Designing a nanobody against a Paenibacillus NIPSNAP protein

The surface covered by this nanobody was a largely helical patch on a NIPSNAP domain-containing protein from Paenibacillus, where polar, acidic and hydrophobic side chains lay close together. Nothing was measured in a laboratory: all structures and changes in binding were computed.

The target, possibly one domain of a longer protein, was: MSKVFVEYQILPQHRSVYSQWIQIVSDKCPELELLEGVDQPGLFIEVWSGWTRETFLHMKQMRKSGTNQSADMENEATVRYRTIEWHCLDTWIQGGVSKINIWHFEKVR

The starting nanobody was: QVQLQESGGGLVQAGGSLRLSCAASGYTSGINNTAWYRQAPGKEREFVAAILSSGLKLYADSVKGRFTISRDNAKNTVYLQMNSLKPEDTAVYYCAALVRRGGKATIYWGQGTQVTVSS

Modelled complex:
């Protein structure tokens, strides 16, 4: 089971617009779990389940490069992910896209 | 660069309506979203409404059902229709264009338009 973690800090003045937007994203994407720091208001972690290494690398490029990749990906989750306006998120993040941290973990046993 | 000009502010009685306009000029093709913010005296600037490049509209809870954001792409203008105005809506209203270029986010602000709602 793989998990992808995406971490960023939302600027206080953009918290309200982000909250409205991310609710819409969460409604579209059942594979997404959204967490906020208990002692760190505005620090969010997206948790995405079920991605392969190759899918992860394509999705990371979408988040960091600002361009959508053509769909070589074939499942419904990755098609849905591609339809989201991720570039809007960059405008709400403290420090911009360079401050989005993304990690991919594989289950170890 | 992007230049923004707000208009349509003024004095209005509680329960009344105003429509604000935000006209954009310059390099408008790169705008990812356009938003309205407001700032009351002694308070921090707060989000009011946004329209994304897709046409998706977002609203602060305090204005939902009373305010409507819209866009006329031919005129490069974003509107904020404000109905059922309350004295707590009194503020300077700012238009903001949010642009992502070269992996960096830039916010272009207008100079603001005063809205005063009297009881």

Each variant was made from the best design so far, called the baseline, and compared with it. Throughout, substituted residues belong to the binder, and the residues they touch belong to the target.

The first variant changed Asn33 to Glu in CDR1, and Ser54 to Arg and Leu58 to Tyr in CDR2. Asn33 had hydrogen-bonded to Thr91 and Ser54 to Glu85, while Leu58 lay against Val17, Gln20 and Trp21. Predicted binding was far weaker. The nanobody could not be placed reliably, so no contacts were available to explain the loss.

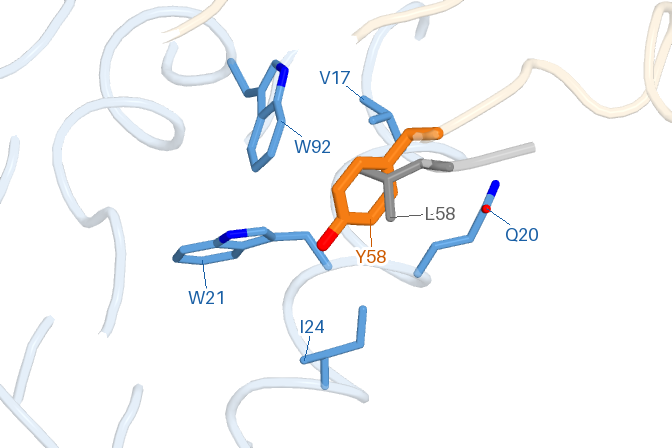
Leu58 to Tyr beside target Val17, Gln20 and Trp21, with the old side chain gray, the new one orange and target residues blue. Dashes in these pictures mark polar contacts in a single prediction; the text goes by what most predictions agree on, which may be fewer bonds.

The second changed Asn33 to Ile and, in CDR2, Ala50 to Tyr and Leu52 to Tyr. Asn33 had bonded to Thr91, Ala50 grazed Val17, and Leu52 rested on Glu85 and Cys88. Again predicted binding was much weaker, with no dependable structure. The tyrosines may have crowded the interface.

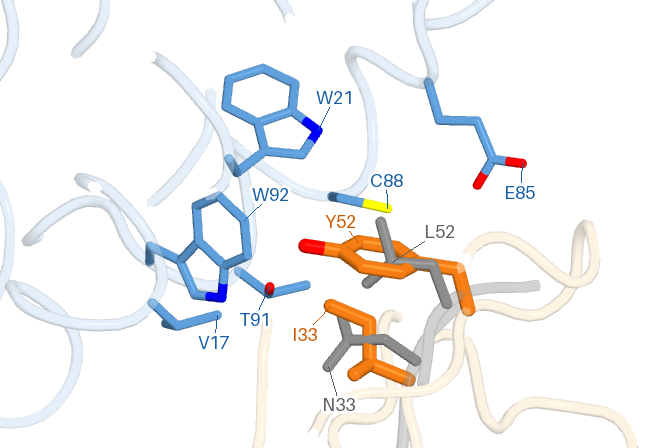
Leu52 to Tyr and Asn33 to Ile near target Glu85, Cys88 and Thr91.

The third changed Asn32 to Glu in CDR1, and Arg100 to Tyr and Ala105 to Ser in CDR3. Asn32 had brushed His87 and Cys88, Arg100 had touched His87 and formed a salt bridge with Asp90, and Ala105 had met Thr91. Predicted binding became far stronger, and this variant became the baseline. Tyr100 lay against Gly66 and His87, Ser105 hydrogen-bonded to Asp90 and the His87 backbone, and Glu32 made no lasting contact. The binder's Leu98 also gained contact with Cys88 and Trp92. A flat ring and a small hydrogen-bond donor probably seated CDR3 better, outweighing the lost salt bridge.

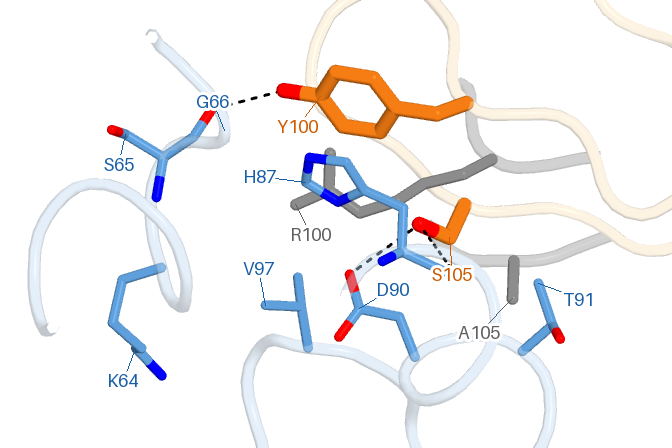
Arg100 to Tyr and Ala105 to Ser with target Gly66, His87 and Asp90.

Next came Gly30 to Ser, Leu52 to Phe and Leu98 to Thr. Gly30, in CDR1, had no steady partner, Leu52 touched Glu85, and Leu98, in CDR3, covered Cys88, Thr91 and Trp92. The result was weaker predicted binding. Phe52 reached Trp21, Glu85, Cys88 and Trp92, but Ser30 stayed free, Thr98 only skimmed Thr91, and the binder's Asn33 lost Cys88. Looser packing nearby may have cancelled what the ring added.

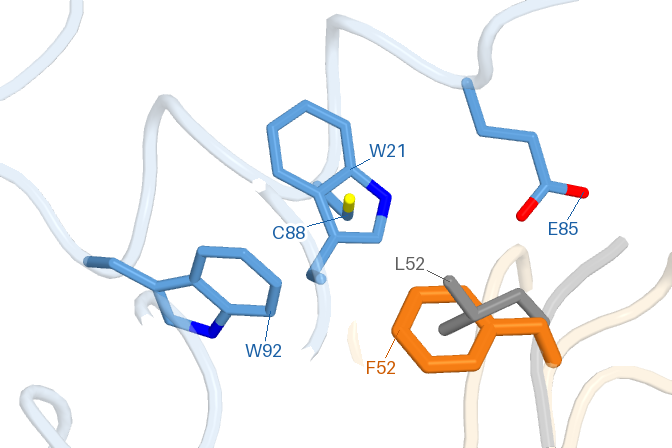
Leu52 to Phe among target Trp21, Glu85, Cys88 and Trp92.

The fifth variant combined Ser53 to Arg and Tyr59 to Met in CDR2 with Tyr100 to Phe. Ser53 had grazed Glu85, the Tyr59 backbone had bonded to Gln20, and Tyr100 had lain on Gly66 and His87. Binding was predicted to be weaker. All those contacts survived, leaving the cause unclear, although the binder's Asn33 lost Cys88 and its framework Phe47 lost Ser16.

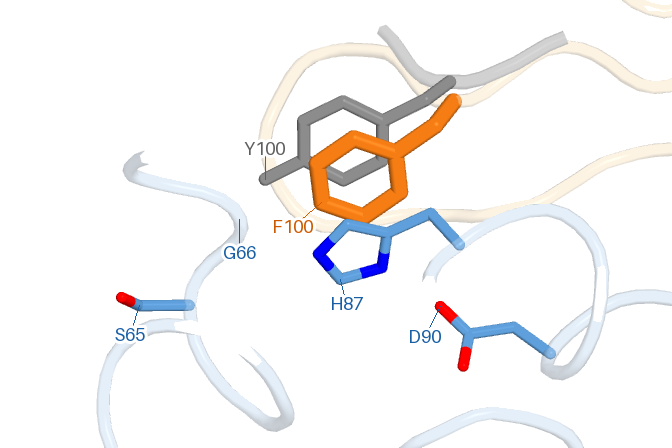
Tyr100 to Phe beside target Gly66 and His87.

The sixth joined Asn33 to Met with Leu52 to Phe and Leu98 to Thr. Asn33 had touched Cys88, Leu52 had met Glu85, and Leu98 had covered Cys88, Thr91 and Trp92. Predicted binding was stronger, and all three substitutions were kept. Met33 packed against Cys88 and Trp92, Phe52 again spanned Trp21, Glu85, Cys88 and Trp92, and Thr98 met Cys88 and Thr91. This design differed from the fourth variant only in having Met33 and retaining Gly30. Since position 30 made no steady contact, the flexible, nonpolar methionine probably made the difference by completing a hydrophobic cluster.

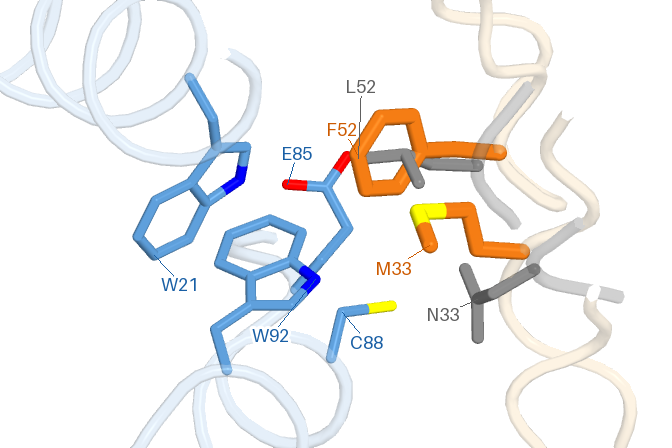
Leu52 to Phe and Asn33 to Met with target Trp21, Cys88 and Trp92.

Glu32 to Arg, Tyr59 to Lys and Gly103 to His followed. Glu32 had brushed His87 and Cys88, the Tyr59 backbone had held Gln20, and Gly103, in CDR3, had skimmed Ser65. This set gave weaker predicted binding. Arg32 formed a salt bridge with Glu85, Lys59 kept the backbone bond, and His103 bonded to the Ser65 backbone. However, the binder's Ser54 lost Glu85, Phe52 lost Trp92 and Tyr100 lost Gly66, suggesting that the new polar contacts displaced more useful ones.

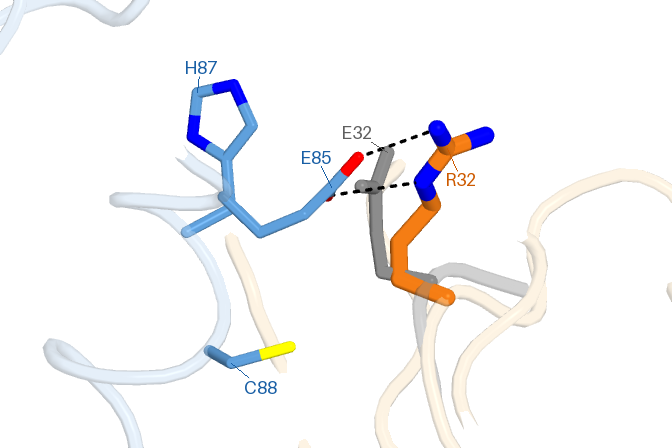
Glu32 to Arg near target Glu85, His87 and Cys88.

The eighth variant changed Phe52 to Pro and, in CDR3, Ile107 to Met. Phe52 had spanned Trp21, Glu85, Cys88 and Trp92, and Ile107 had touched Thr91. Predicted binding weakened. Met107 reached His14 as well as Thr91, but Pro52 retained only Glu85. Losing the ring's packing against the tryptophans was the likely cost.

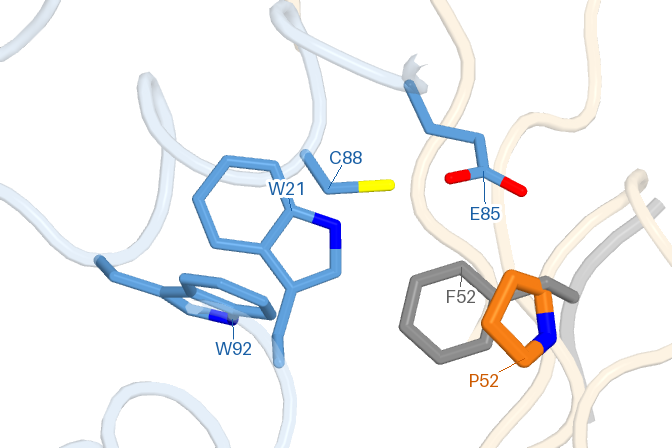
Phe52 to Pro with target Trp21, Glu85, Cys88 and Trp92.

The ninth changed Tyr100 to Phe, Ser105 to Asn and Ile107 to Leu. In this baseline Tyr100 hydrogen-bonded to the Gly66 backbone and Ser105 to the His87 backbone, while Ile107 met Thr91. The prediction was for weaker binding. Phe100 touched only His87, Asn105 traded the backbone bond for one to Asp90, and Leu107 stayed on Thr91. The lost backbone bonds may have mattered, and phenylalanine has no hydroxyl to offer Gly66.

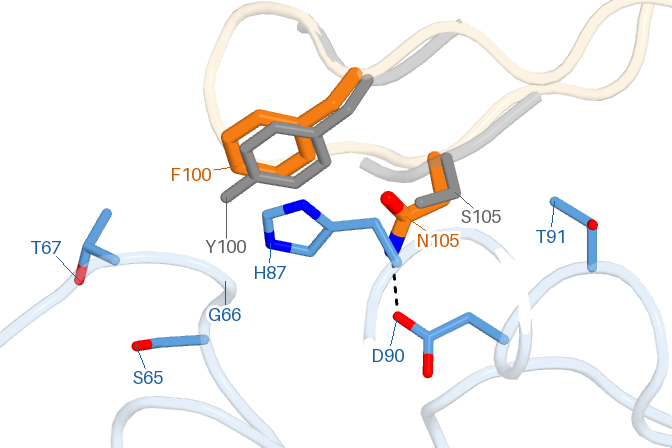
Tyr100 to Phe and Ser105 to Asn near target Gly66, His87 and Asp90.

The tenth paired Lys57 to Ile, in CDR2, with Ile107 to Leu. Lys57 had no regular partner, and Ile107 rested on Thr91. Predicted binding came out stronger, and both entered the baseline. Ile57 remained off the target and Leu107 still touched Thr91, while the binder's Thr98 gained a hydrogen bond to Thr91 and its Met33 eased away from Cys88. A subtle repositioning was plausible, but neither substitution could be credited alone.

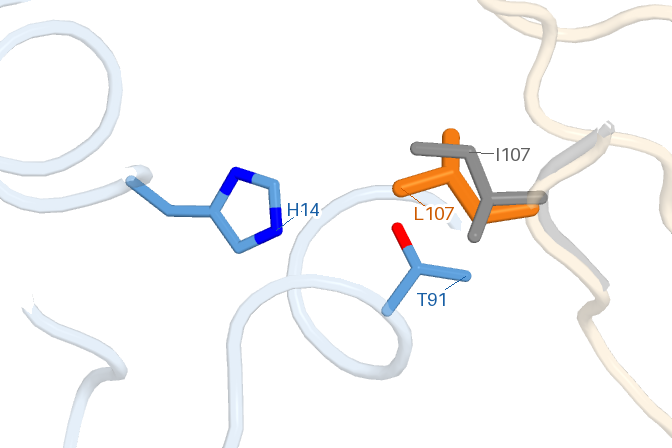
Ile107 to Leu beside target His14 and Thr91.

Then came Met33 to Glu, Ser54 to Asn and Leu56 to Lys. Met33 had lightly touched Cys88 and Trp92, Ser54 had bonded to Glu85, and Leu56, in CDR2, had leaned on Ile24. Predicted binding was much weaker. Asn54 kept the bond, and Lys56 kept Ile24 while adding a salt bridge to Glu85. Glu33 sat near Val17, Cys88 and Trp92, where stripping water from a charge may have cost more than the bridge returned.

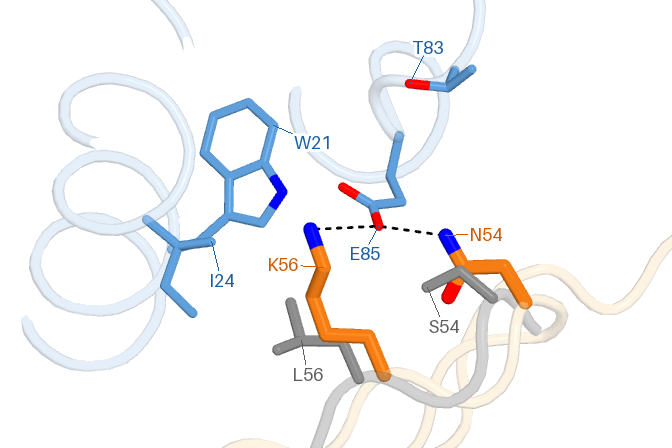
Leu56 to Lys and Ser54 to Asn with target Ile24 and Glu85.

The twelfth variant changed Ser54 to Asn, Leu56 to Met and Ser105 to Asn, whose partners had been Glu85, Ile24 and the His87 backbone, respectively. Far weaker binding was predicted. Met56 kept Ile24 and Asn105 bonded to both His87 and Asp90, but Asn54 touched Glu85 without a hydrogen bond, and the binder's Phe52 lost Glu85. The larger amides may have fitted poorly, though the contacts hardly explained so large a drop.

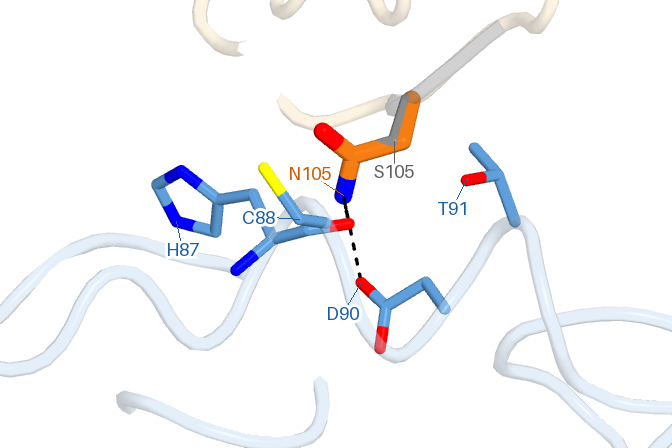
Ser105 to Asn beside target His87 and Asp90.

The thirteenth changed Leu58 to Pro and Ser105 to Glu. Leu58 had covered Gln20 and Trp21, and Ser105 had bonded to the His87 backbone. Predicted binding weakened sharply. Pro58 lost Trp21, while Glu105 gave up the backbone bond and pressed against His87, Asp90 and Thr91. Repulsion from Asp90 and poorer packing by proline could both have contributed.

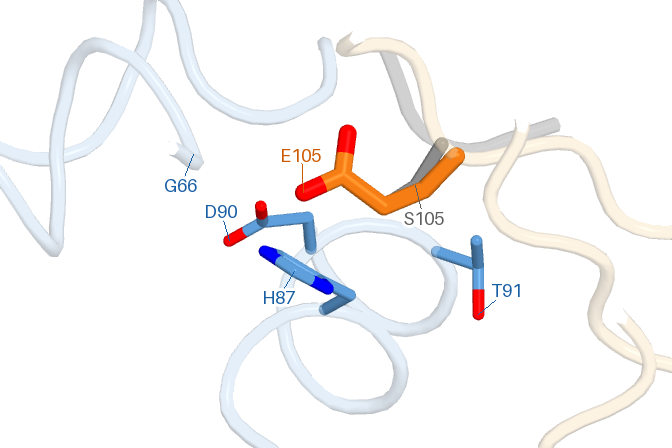
Ser105 to Glu near target His87, Asp90 and Thr91.

The fourteenth combined Gly30 to Ser, Phe52 to Leu and Tyr100 to Arg. Gly30 had been free, Phe52 had spanned Trp21, Glu85, Cys88 and Trp92, and Tyr100 had held Gly66 and His87. Predicted binding was weaker. Ser30 found no partner, Leu52 missed both tryptophans, and Arg100 bonded to His87 but lost Gly66. This again suggested that both rings were useful.

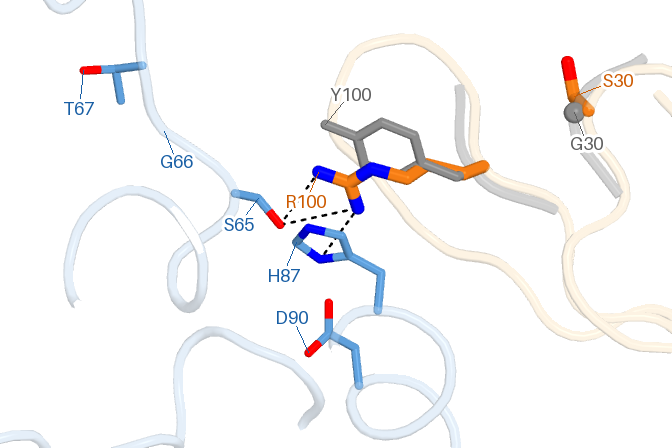
Tyr100 to Arg and Gly30 to Ser, with target Gly66, His87 and Asp90.

Met33 to Arg, Tyr59 to Trp and Ser105 to Asn came next. Met33 had grazed Cys88 and Trp92, the Tyr59 backbone had bonded to Gln20, and Ser105 to His87. Binding was predicted to be far weaker, and no trustworthy arrangement emerged. A charge near the hydrophobic cluster was one possible cause.

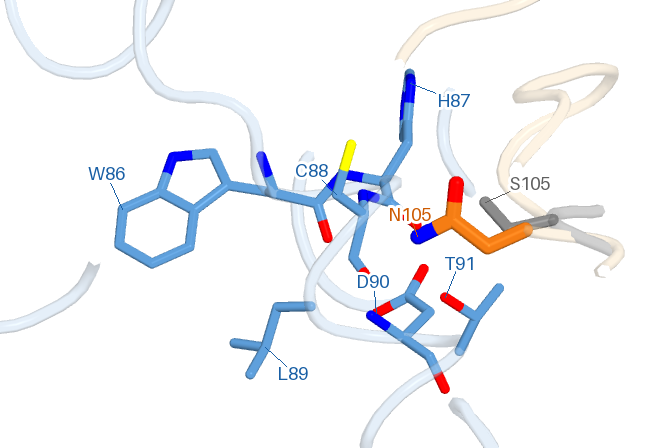
Ser105 to Asn, laid onto the baseline's pose, near target His87 and Asp90.

The sixteenth variant changed Leu56 to Phe, Thr98 to Arg and Thr106 to Arg. Leu56 had touched Ile24, Thr98 had met Cys88 and bonded to Thr91, and Thr106, in CDR3, had skimmed Thr91. Predicted binding was much weaker. The complex was too uncertain to interpret, though a long, charged arginine may not have fitted at position 98.

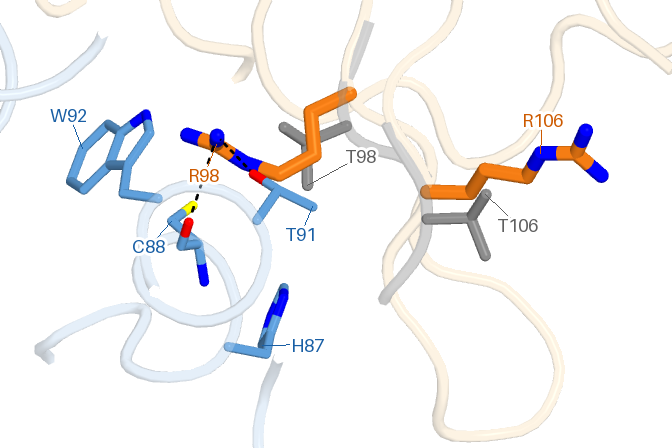
Thr98 to Arg and Thr106 to Arg with target Cys88, Thr91 and Trp92.

The seventeenth changed Met33 to Tyr, Tyr100 to His and Leu107 to Thr. Met33 had brushed Cys88 and Trp92, Tyr100 had held Gly66 and His87, and Leu107 had rested on Thr91. The outcome was far weaker predicted binding. Tyr33 packed against Cys88 and Trp92, and His100 kept both partners. However, Thr107 scarcely reached Thr91, and the binder's Thr98 lost its hold on Cys88 and Thr91, so loosening there may have outweighed the added contacts.

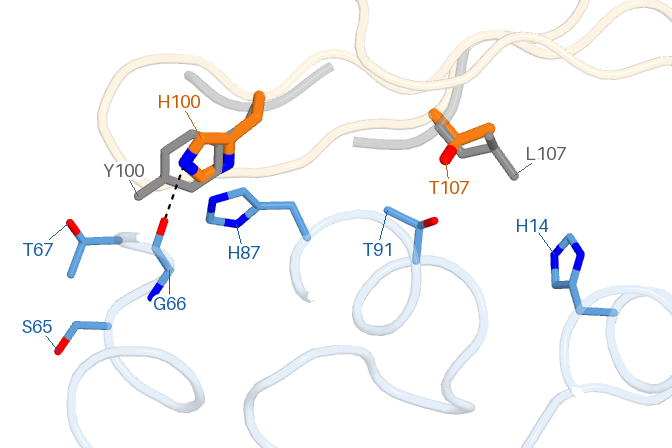
Tyr100 to His and Leu107 to Thr with target Gly66, His87 and Thr91.

The best design overall was the tenth variant, carrying Glu32, Met33, Phe52, Ile57, Thr98, Tyr100, Ser105 and Leu107. Its interface was modelled with confidence, and its predicted binding was far stronger than that of the starting nanobody.

Its sequence was: QVQLQESGGGLVQAGGSLRLSCAASGYTSGIEMTAWYRQAPGKEREFVAAIFSSGLILYADSVKGRFTISRDNAKNTVYLQMNSLKPEDTAVYYCAATVYRGGKSTLYWGQGTQVTVSS

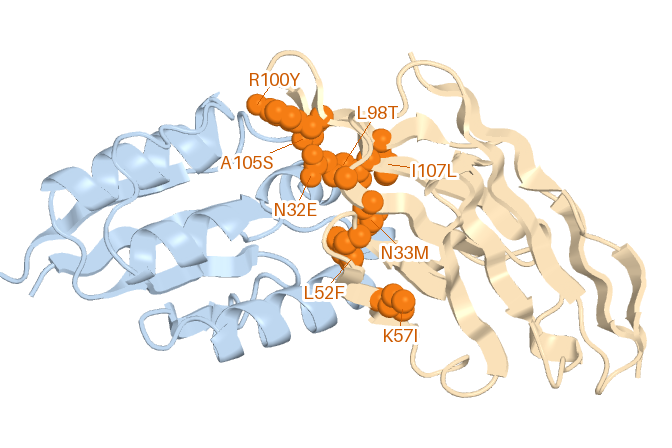
The whole final complex, with the target pale blue, the binder pale orange and side chains that differ from the start as orange spheres.

For this target, the predictions favored phenylalanine at binder position 52, against target Trp21, Cys88 and Trp92, with methionine nearby at 33. They favored tyrosine at 100 for Gly66 and His87, small hydroxyl side chains at 54, 98 and 105 for Glu85, Thr91 and the His87 backbone, and leucines at 56, 58 and 107 for Ile24, Trp21 and Thr91. The binder's framework Tyr37 and Phe47, never varied, covered His14, Ser16 and Val17, while its Tyr59 backbone held Gln20.

The predictions disfavored variants with a charge at 33 or 98, an acid facing target Asp90, proline at 52 or 58, or larger replacements for the serines at 54 and 105, although each was tested only alongside other substitutions. Adding a salt bridge to target Glu85 was not enough to strengthen predicted binding.